# Designing a minibinder for ferric uptake regulation protein

The target is ferric uptake regulation protein: MQANIQSLLEQAQQMCETRGARFTITRKKVLELMLKHGGAISAYDLLDKLKETDTAAKPPTVYRALDFLLEQHFIHRVESQNAFIACNDFSDTHQLQLFICEKCQEVQEIHSPQIQQSLNDQARLNDFQIKTQTVEARGLCHHCRVD

The starting binder is: DEEEEEEEDRMSSIERFRRLQRRFRGARTPADVRALFRRRLRFARRRFERQMREARERGASRRAYRRIFKEFEYMKEFLLELMYEQLEEIAAAQ

The two are predicted to dock like this:
């Protein structure tokens, strides 16, 4: 887990250098906290975690970092939870596949090469270049669909 | 301004941050900055009161109430920091 996170942070730093984007210490720390969390996390929970090492951190500090990370496609917004989730793969073609329960708001990340391939096939058929792709499916989780 | 308040309630948190930051940066005098802060604090308080009322009506858990309180306190600190940052910018530009 920790070794994979360091590799992702190094990749993000290299990608920012290539893009001409500034990957500051604070932006890196926020991404690190999100990767360590592993699921969806709110801005105010991120602020609490950031204050553990930067007691002067304030809400705009976190939002500026989140705004940058969204722009770089290192994180994704989870609208139903007013929260954010870090991507586990920062390649040029980013894929995020989520199941969102409309009742309890649980977010499940899935990894389906078949879904990815279908989108890539459609892009090729339509002469479209995919830069990033995000699939969100809303429904009911196992616990909620029998109630 | 009920329409503006309702529009902001429908926004995501990142969209609301972007809009608030732009509005504070557009306030050109200390008086305008403080007036904006007071207006936005009123919006935040009314949103908080509505969320508390809705939580009571649905019989929400103690955890849900704590989340509503925490989000309101966070928004107050957020508005204060945006205000102070813009007041400092105005002072530095003179």
């Amino acid at each position: 887990m920790q070794a994979n996170i360091q590799s992702l942070l190094e990749q993000a730093q290299q990608m920012c250098e290539t893009r001409g984007a500034r990957f500051t210490i604070t932006r890196k720390k926020v991404l690190e906290l999100m990767l360590k969390h592993g699921g969806a996390i709110s801005a105010y929970d991120l602020l609490d975690k950031l204050k553990e090492t930067d007691t002067a951190a304030k809400p705009p500090t976190v939002y500026r970092a989140l705004d940058f990370l969204l722009e770089q496609h290192f994180i994704h917004r989870v609208e139903s939870q007013n929260a954010f989730i870090a991507c586990n793969d920062f390649s040029d073609t980013h894929q995020l596949q989520l199941f969102i329960c409309e009742k309890c708001q649980e977010v499940q990340e899935i990894h389906s090469p078949q879904i990815q391939q279908s989108l890539n096939d459609q892009a090729r058929l339509n002469d479209f270049q995919i830069k990033t792709q995000t699939v969100e499916a809303r429904g009911l989780c196992h616990h909620c669909r029998v109630d | 301004d009920e329409e503006e308040e309702e529009e902001e309630d429908r926004m995501s948190s990142i969209e609301r941050f972007r809009r608030l930051q732009r509005r504070f940066r557009g306030a050109r005098t200390p008086a305008d900055v403080r007036a904006l802060f007071r207006r936005r604090l009123r919006f935040a308080r009314r949103r908080f009161e509505r969320q508390m009322r809705e939580a009571r009506e649905r019989g929400a858990s103690r955890r849900a109430y704590r989340r509503i309180f925490k989000e309101f306190e966070y928004m107050k600190e957020f508005l204060l920091e945006l205000m102070y940052e813009q007041l400092e910018e105005i002072a530095a530009a003179q």

All structures and binding effects described here come from computation, not from measurement.

## The surface around target Tyr44 and Pro59

Problem: Binder Gln21 hydrogen-bonds to target Arg64, and binder Arg67 to target Tyr44. What does Q21H+R67F do?

Solution: Predicted affinity is lower, so the starting binder remains the template, the best design so far. Phe67 rests against target Tyr44, while His21 only grazes target Arg64. Losing both hydrogen bonds may be the cost.

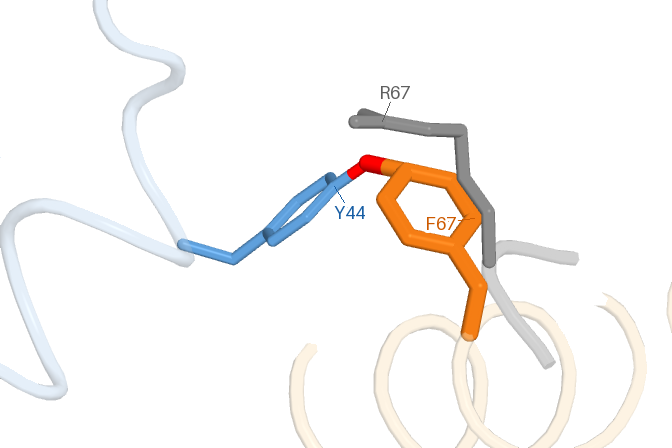
R67F beside target Tyr44, with the old side chain gray, the new one orange and the target blue. Here and below, any dashes link polar atoms that lie close in one sampled model; only those that persist from model to model count as bonds in the text.

Problem: Binder Tyr74 nestles among target Ala43, Tyr44, Leu47, Pro59 and Tyr63. Binder Glu77 touches target Pro59 and forms salt bridges with Lys51 and Lys58. How does Y74E+E77Y fare?

Solution: This variant ranks far worse. It has no reliable pose, but pushing a charge into a hydrophobic patch while removing salt bridges is probably costly.

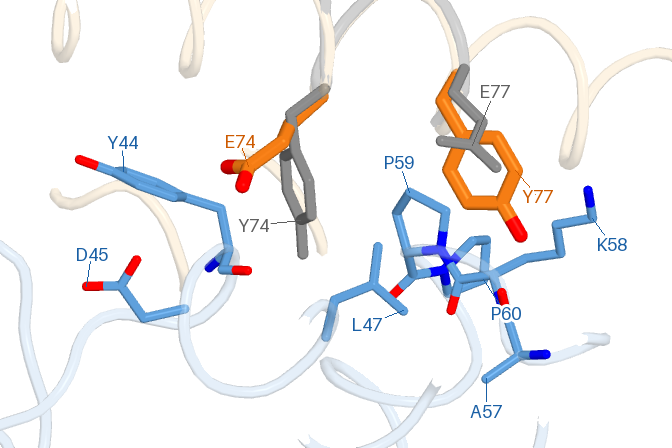
Y74E+E77Y overlaid on the template's pose, near target Tyr44, Leu47, Lys58 and Pro59.

Problem: Binder Tyr74 occupies that patch, and binder Glu81 lies against target Lys58 and Pro60. What about Y74H+E81M?

Solution: Predicted affinity is much lower, with no trustworthy pose. The smaller, polar histidine ring, the lost negative charge, or both could be responsible.

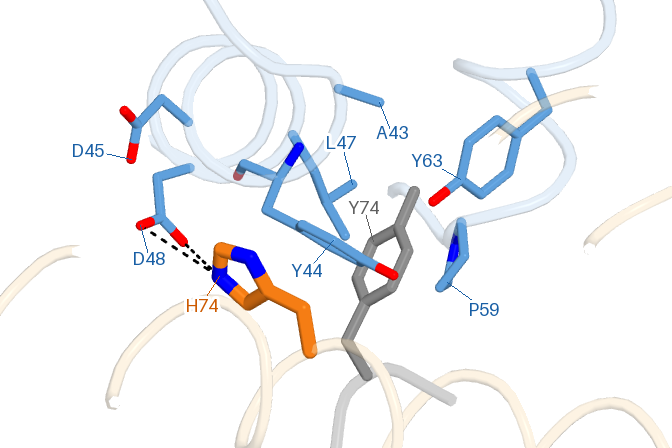
Y74H among target Ala43, Tyr44, Leu47, Pro59 and Tyr63.

Problem: Y74F removes only the hydroxyl from the binder's ring in the same patch. Does that matter?

Solution: The replacement is expected to enhance affinity and joins the template. Phe74 touches the same target residues, suggesting that the ring does the packing and the nonpolar surroundings are better off without the hydroxyl.

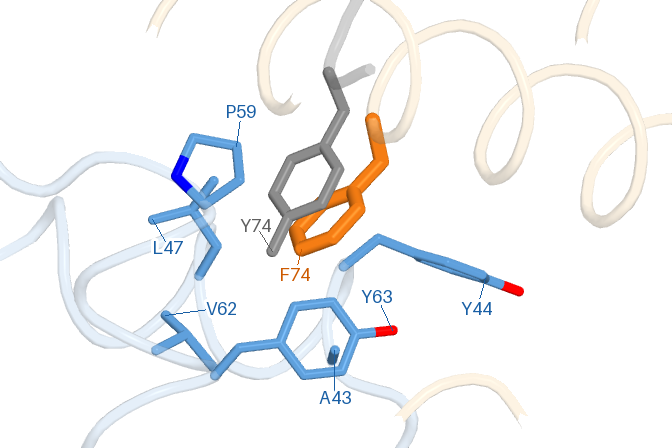
Y74F among target Ala43, Tyr44, Leu47, Pro59 and Tyr63.

## The target stretch from Lys58 to Arg64

Problem: Binder Glu81 touches target Lys58 and Pro60, and now also forms a salt bridge with that lysine. What follows from E81Y?

Solution: The variant is predicted to bind much more weakly. Tyr81 keeps both neighbors but loses the salt bridge, and binder Phe17 and Gln21 lose contacts with target Arg64. This positively charged stretch seems to prefer an acid.

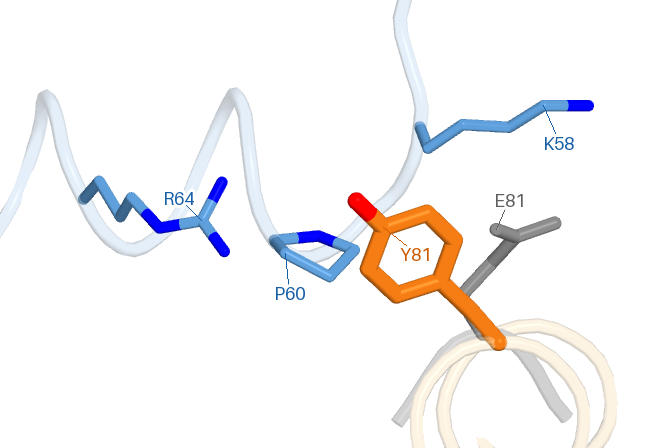
E81Y near target Lys58, Pro60 and Arg64.

Problem: Binder Phe17 leans on target Tyr63 and Arg64, and binder Phe78 on target Pro59, Pro60 and Tyr63. How does F17L+F78Y compare?

Solution: It ranks lower. Tyr78 retains its neighbors, Leu17 reaches only target Tyr63, and binder Ser13 and Gln21 lose hydrogen bonds. Burying the new hydroxyl may be unfavorable, though neither replacement is isolated.

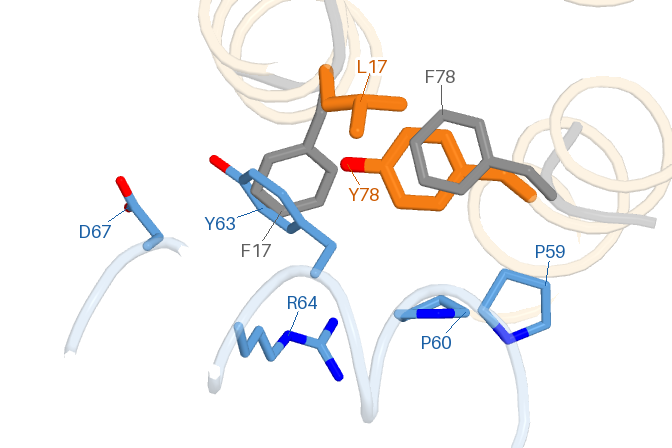
F17L+F78Y around target Pro59, Pro60, Tyr63 and Arg64.

Problem: F17K+E81Y replaces the binder's ring against target Tyr63 and Arg64, and its acid beside target Lys58. What happens?

Solution: The pair is expected to reduce affinity sharply, and its pose is uncertain. E81Y is already damaging alone, so the share due to Lys17 is unknown.

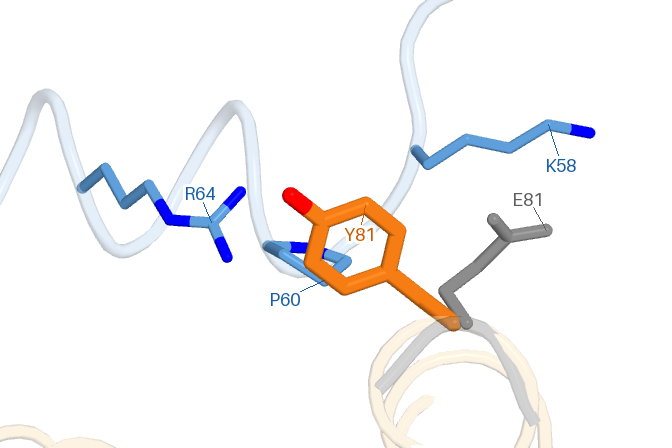
E81Y overlaid on the template's pose, near target Lys58, Pro60 and Arg64.

Problem: Binder Phe17 contacts target Tyr63 and Arg64, while binder Arg67 lies against target Tyr44. What does F17M+R67P do?

Solution: Predicted affinity is higher, and both replacements are carried forward. Met17 touches target Tyr63, and Pro67 scarcely reaches target Tyr44. Binder Arg66 gains a salt bridge to target Asp45, and binder Glu71 a hydrogen bond to target Asn82. Proline usually disturbs helices, but a local adjustment might favor these bonds. Neither replacement can take sole credit.

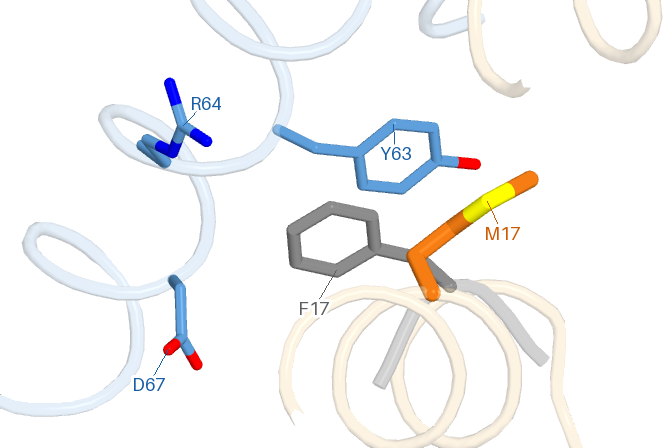
F17M beside target Tyr63, Arg64 and Asp67.

Problem: Binder Met17 touches target Tyr63, and binder Phe74 fills the patch around target Leu47. How does M17L+F74W fare?

Solution: It ranks far lower. Leu17 still meets target Tyr63, but Trp74 loses target Leu47 and Tyr63, and binder Glu71 loses its hydrogen bond. Tryptophan may be too bulky to sit properly.

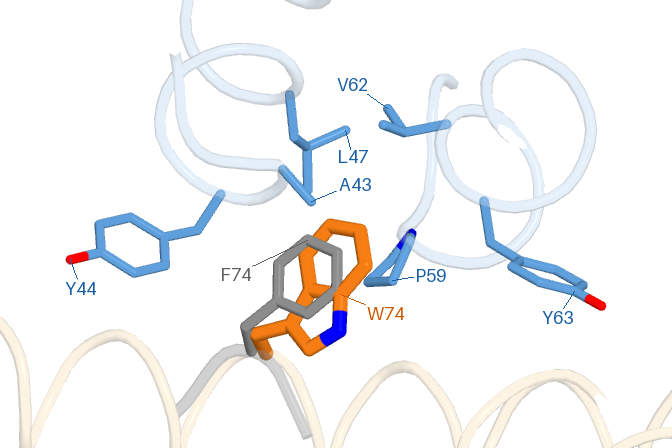
F74W among target Tyr44, Leu47, Pro59 and Tyr63.

Problem: In this template, binder Glu81 touches target Lys58 and Pro60 without a salt bridge. What does E81M do alone?

Solution: Predicted affinity is far lower, and no dependable pose emerges. As with E81Y, the lost charge is a likely cause, since electrostatic attraction reaches beyond salt-bridge distance.

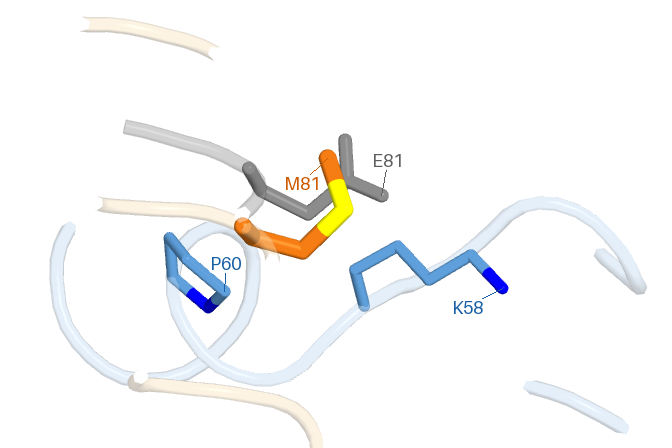
E81M beside target Lys58 and Pro60.

Problem: Binder Glu15 has no steady target contact, and binder Gln21 hydrogen-bonds to target Arg64. What comes of E15D+Q21D?

Solution: This variant is predicted to bind more tightly and becomes the template. Asp15 forms a salt bridge with target Arg77, while Asp21 forms one with target Arg64 and touches Tyr63. Matching acids to arginines probably helps, though either replacement could dominate.

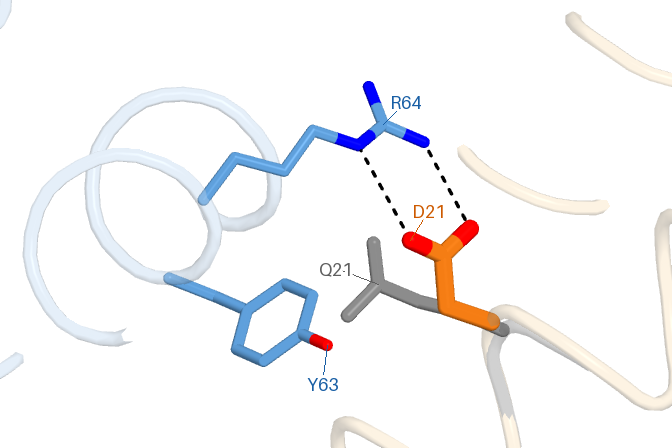
Q21D beside target Tyr63 and Arg64.

Problem: Binder Glu77 pairs with target Lys58 and touches Pro59, while binder Phe78 covers target Pro59, Pro60 and Tyr63. What about E77R+F78H?

Solution: It ranks much worse. Arg77 gives up the salt bridge and sits near target Lys51, while His78 keeps the same neighbors. Charge repulsion and a more polar ring may both contribute.

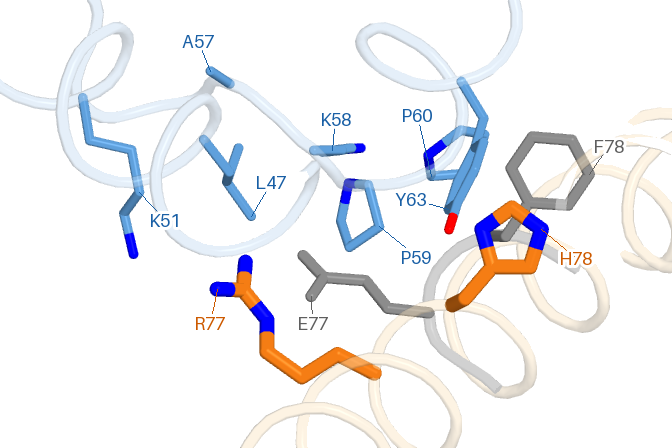
E77R+F78H near target Lys51, Lys58, Pro59, Pro60 and Tyr63.

## Target Tyr44 and the strands around Asn82

Problem: Binder Lys70 lies along target Tyr44 and forms a salt bridge with Asp48. Does K70R change anything?

Solution: Predicted affinity is about the same, so the template keeps lysine. Arg70 preserves those contacts and adds a salt bridge to target Asp45, showing that an extra contact need not bring a gain.

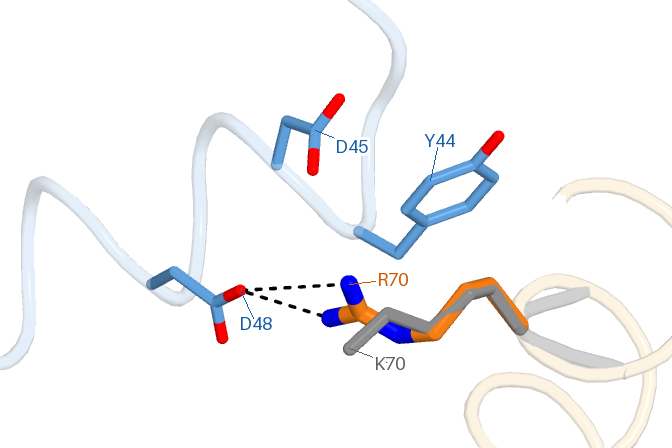
K70R beside target Tyr44, Asp45 and Asp48.

Problem: Binder Ser13 brushes target Asn82, to which binder Glu71 hydrogen-bonds. How does S13L+E71N compare?

Solution: It ranks about level and is not adopted. Leu13 settles against target Asn82 and Asn71 against target Tyr44, so new packing may offset the lost hydrogen bond.

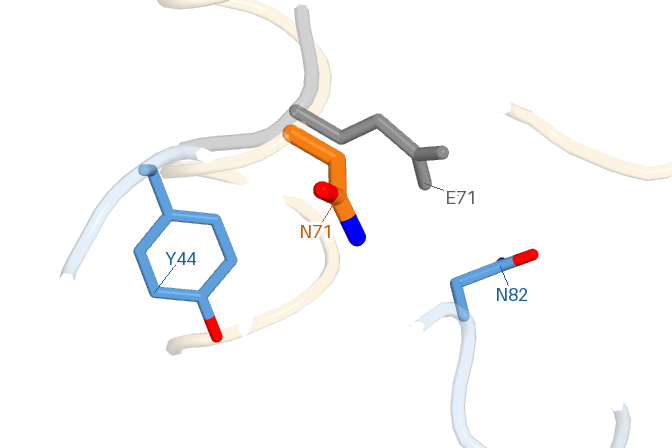
E71N near target Tyr44 and Asn82.

Problem: Binder Asp21 pairs with target Arg64 and touches Tyr63, and binder Phe74 contacts target Ala43, Tyr44, Leu47 and Pro59. What does D21W+F74T do?

Solution: It is expected to reduce affinity greatly. Trp21 hardly meets target Arg64, and Thr74 retains only target Pro59. A missing salt bridge and an underfilled patch are plausible causes.

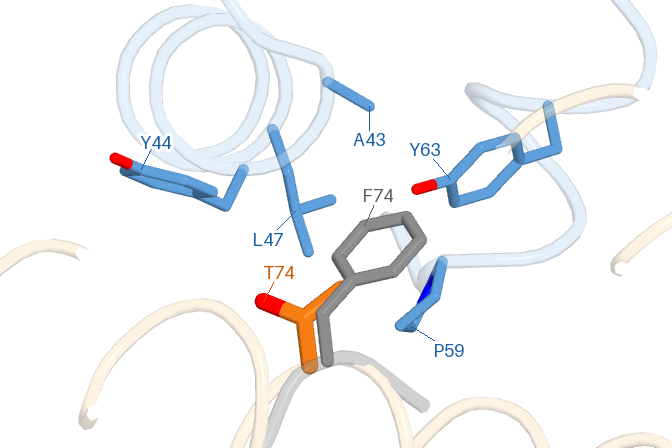
F74T among target Ala43, Tyr44, Leu47, Pro59 and Tyr63.

Problem: Binder Pro67 grazes target Tyr44, and binder Ile90 makes no lasting target contact. What follows from P67K+I90L?

Solution: Predicted affinity is essentially unchanged, and the template stays. Lys67 lies against target Tyr44 and hydrogen-bonds to the backbone of target Gln81, while Leu90 finds no steady partner.

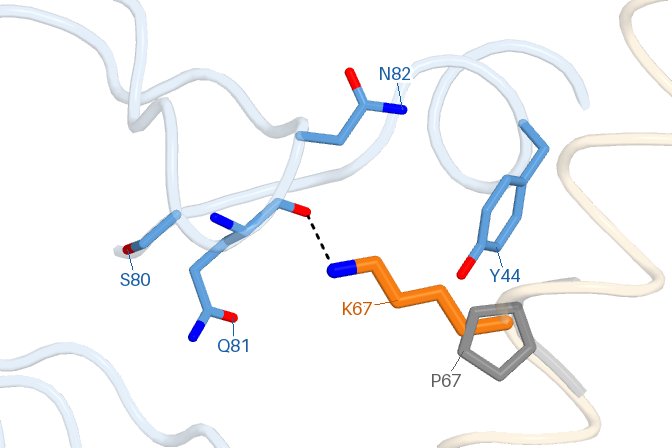
P67K near target Tyr44, Ser80, Gln81 and Asn82.

Problem: Binder Ser12, in a loop, hydrogen-bonds to target Arg77, and binder Ile14 sits among target Tyr63, Leu70, Arg77 and Phe84. How does S12Y+I14F fare?

Solution: The variant is predicted to bind more weakly. Tyr12 meets target Glu79 instead, and Phe14 trades target Arg77 for Leu66 and Asp67. Binder Glu71 also loses its hydrogen bond, so the added bulk may shift the fit.

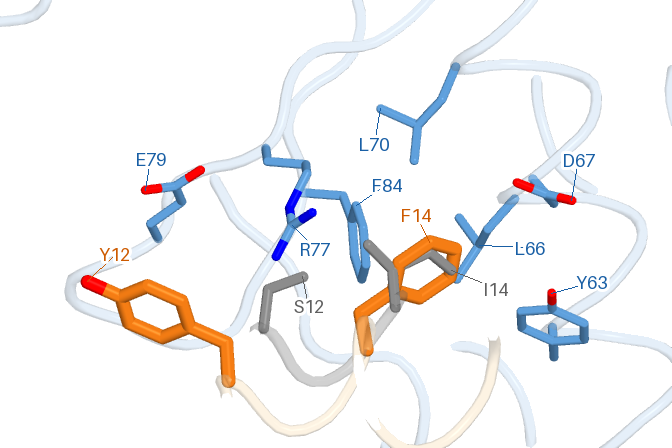
S12Y+I14F near target Tyr63, Leu70, Arg77, Glu79 and Phe84.

Problem: With binder Pro67 still only skimming target Tyr44, what does P67K do alone?

Solution: It ranks about the same, and proline stays. Lys67 again reaches target Tyr44 and Gln81, but binder Arg66 loses its salt bridge to target Asp45. That loss is absent from P67K+I90L, so contacts do not fully explain the two ties.

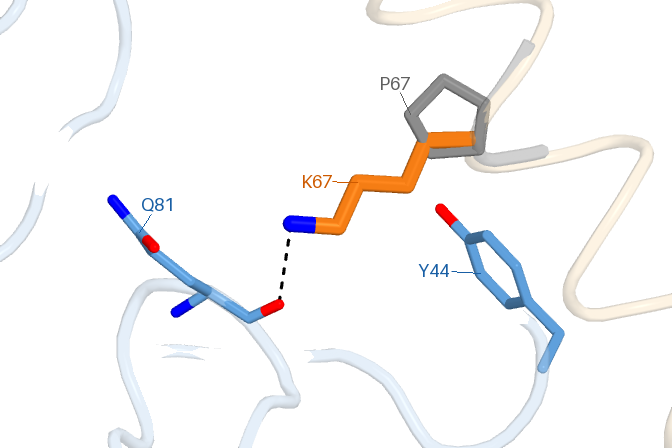
P67K beside target Tyr44 and Gln81.

## The whole interface

The best design carries E15D+F17M+Q21D+R67P+Y74F and ranks far better than the start, with a confidently predicted interface.

Its sequence is: DEEEEEEEDRMSSIDRMRRLDRRFRGARTPADVRALFRRRLRFARRRFERQMREARERGASRRAYRPIFKEFEFMKEFLLELMYEQLEEIAAAQ

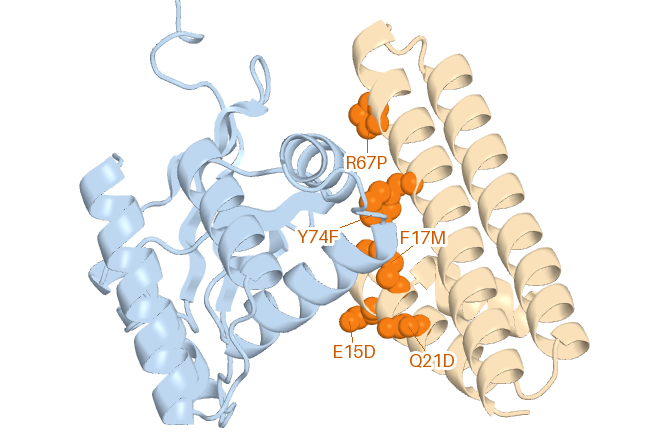
The final complex, with the target pale blue, the binder pale orange and side chains that differ from the start as orange spheres.

The predictions favor a hydrophobic center bordered by complementary charges, presented on two binder helices. On one, position 74 does best as phenylalanine against target Ala43, Tyr44, Leu47 and Pro59, while binder Phe78 and Leu82 cover target Pro60. On the other, binder Ile14 and Met17 meet target Tyr63.

Around that center, they favor binder acids facing the target's basic residues: Glu77 and Glu81 near target Lys58, Asp21 and Glu85 at target Arg64, and Asp15 at target Arg77. Single replacements make the clearest case for Glu81. Binder Arg18, Arg66 and Lys70 pair with target Asp67, Asp45 and Asp48, respectively, and binder positions 13, 67, 70 and 71 tolerate some variation.

The predictions argue against swapping binder Glu81 for a large uncharged side chain. With less certainty, because the replacements come in pairs, they also disfavor small, charged, strongly polar or oversized residues at binder position 74, positive charge at 77, polar rings at 78, and extra bulk at 12, 14 and 21.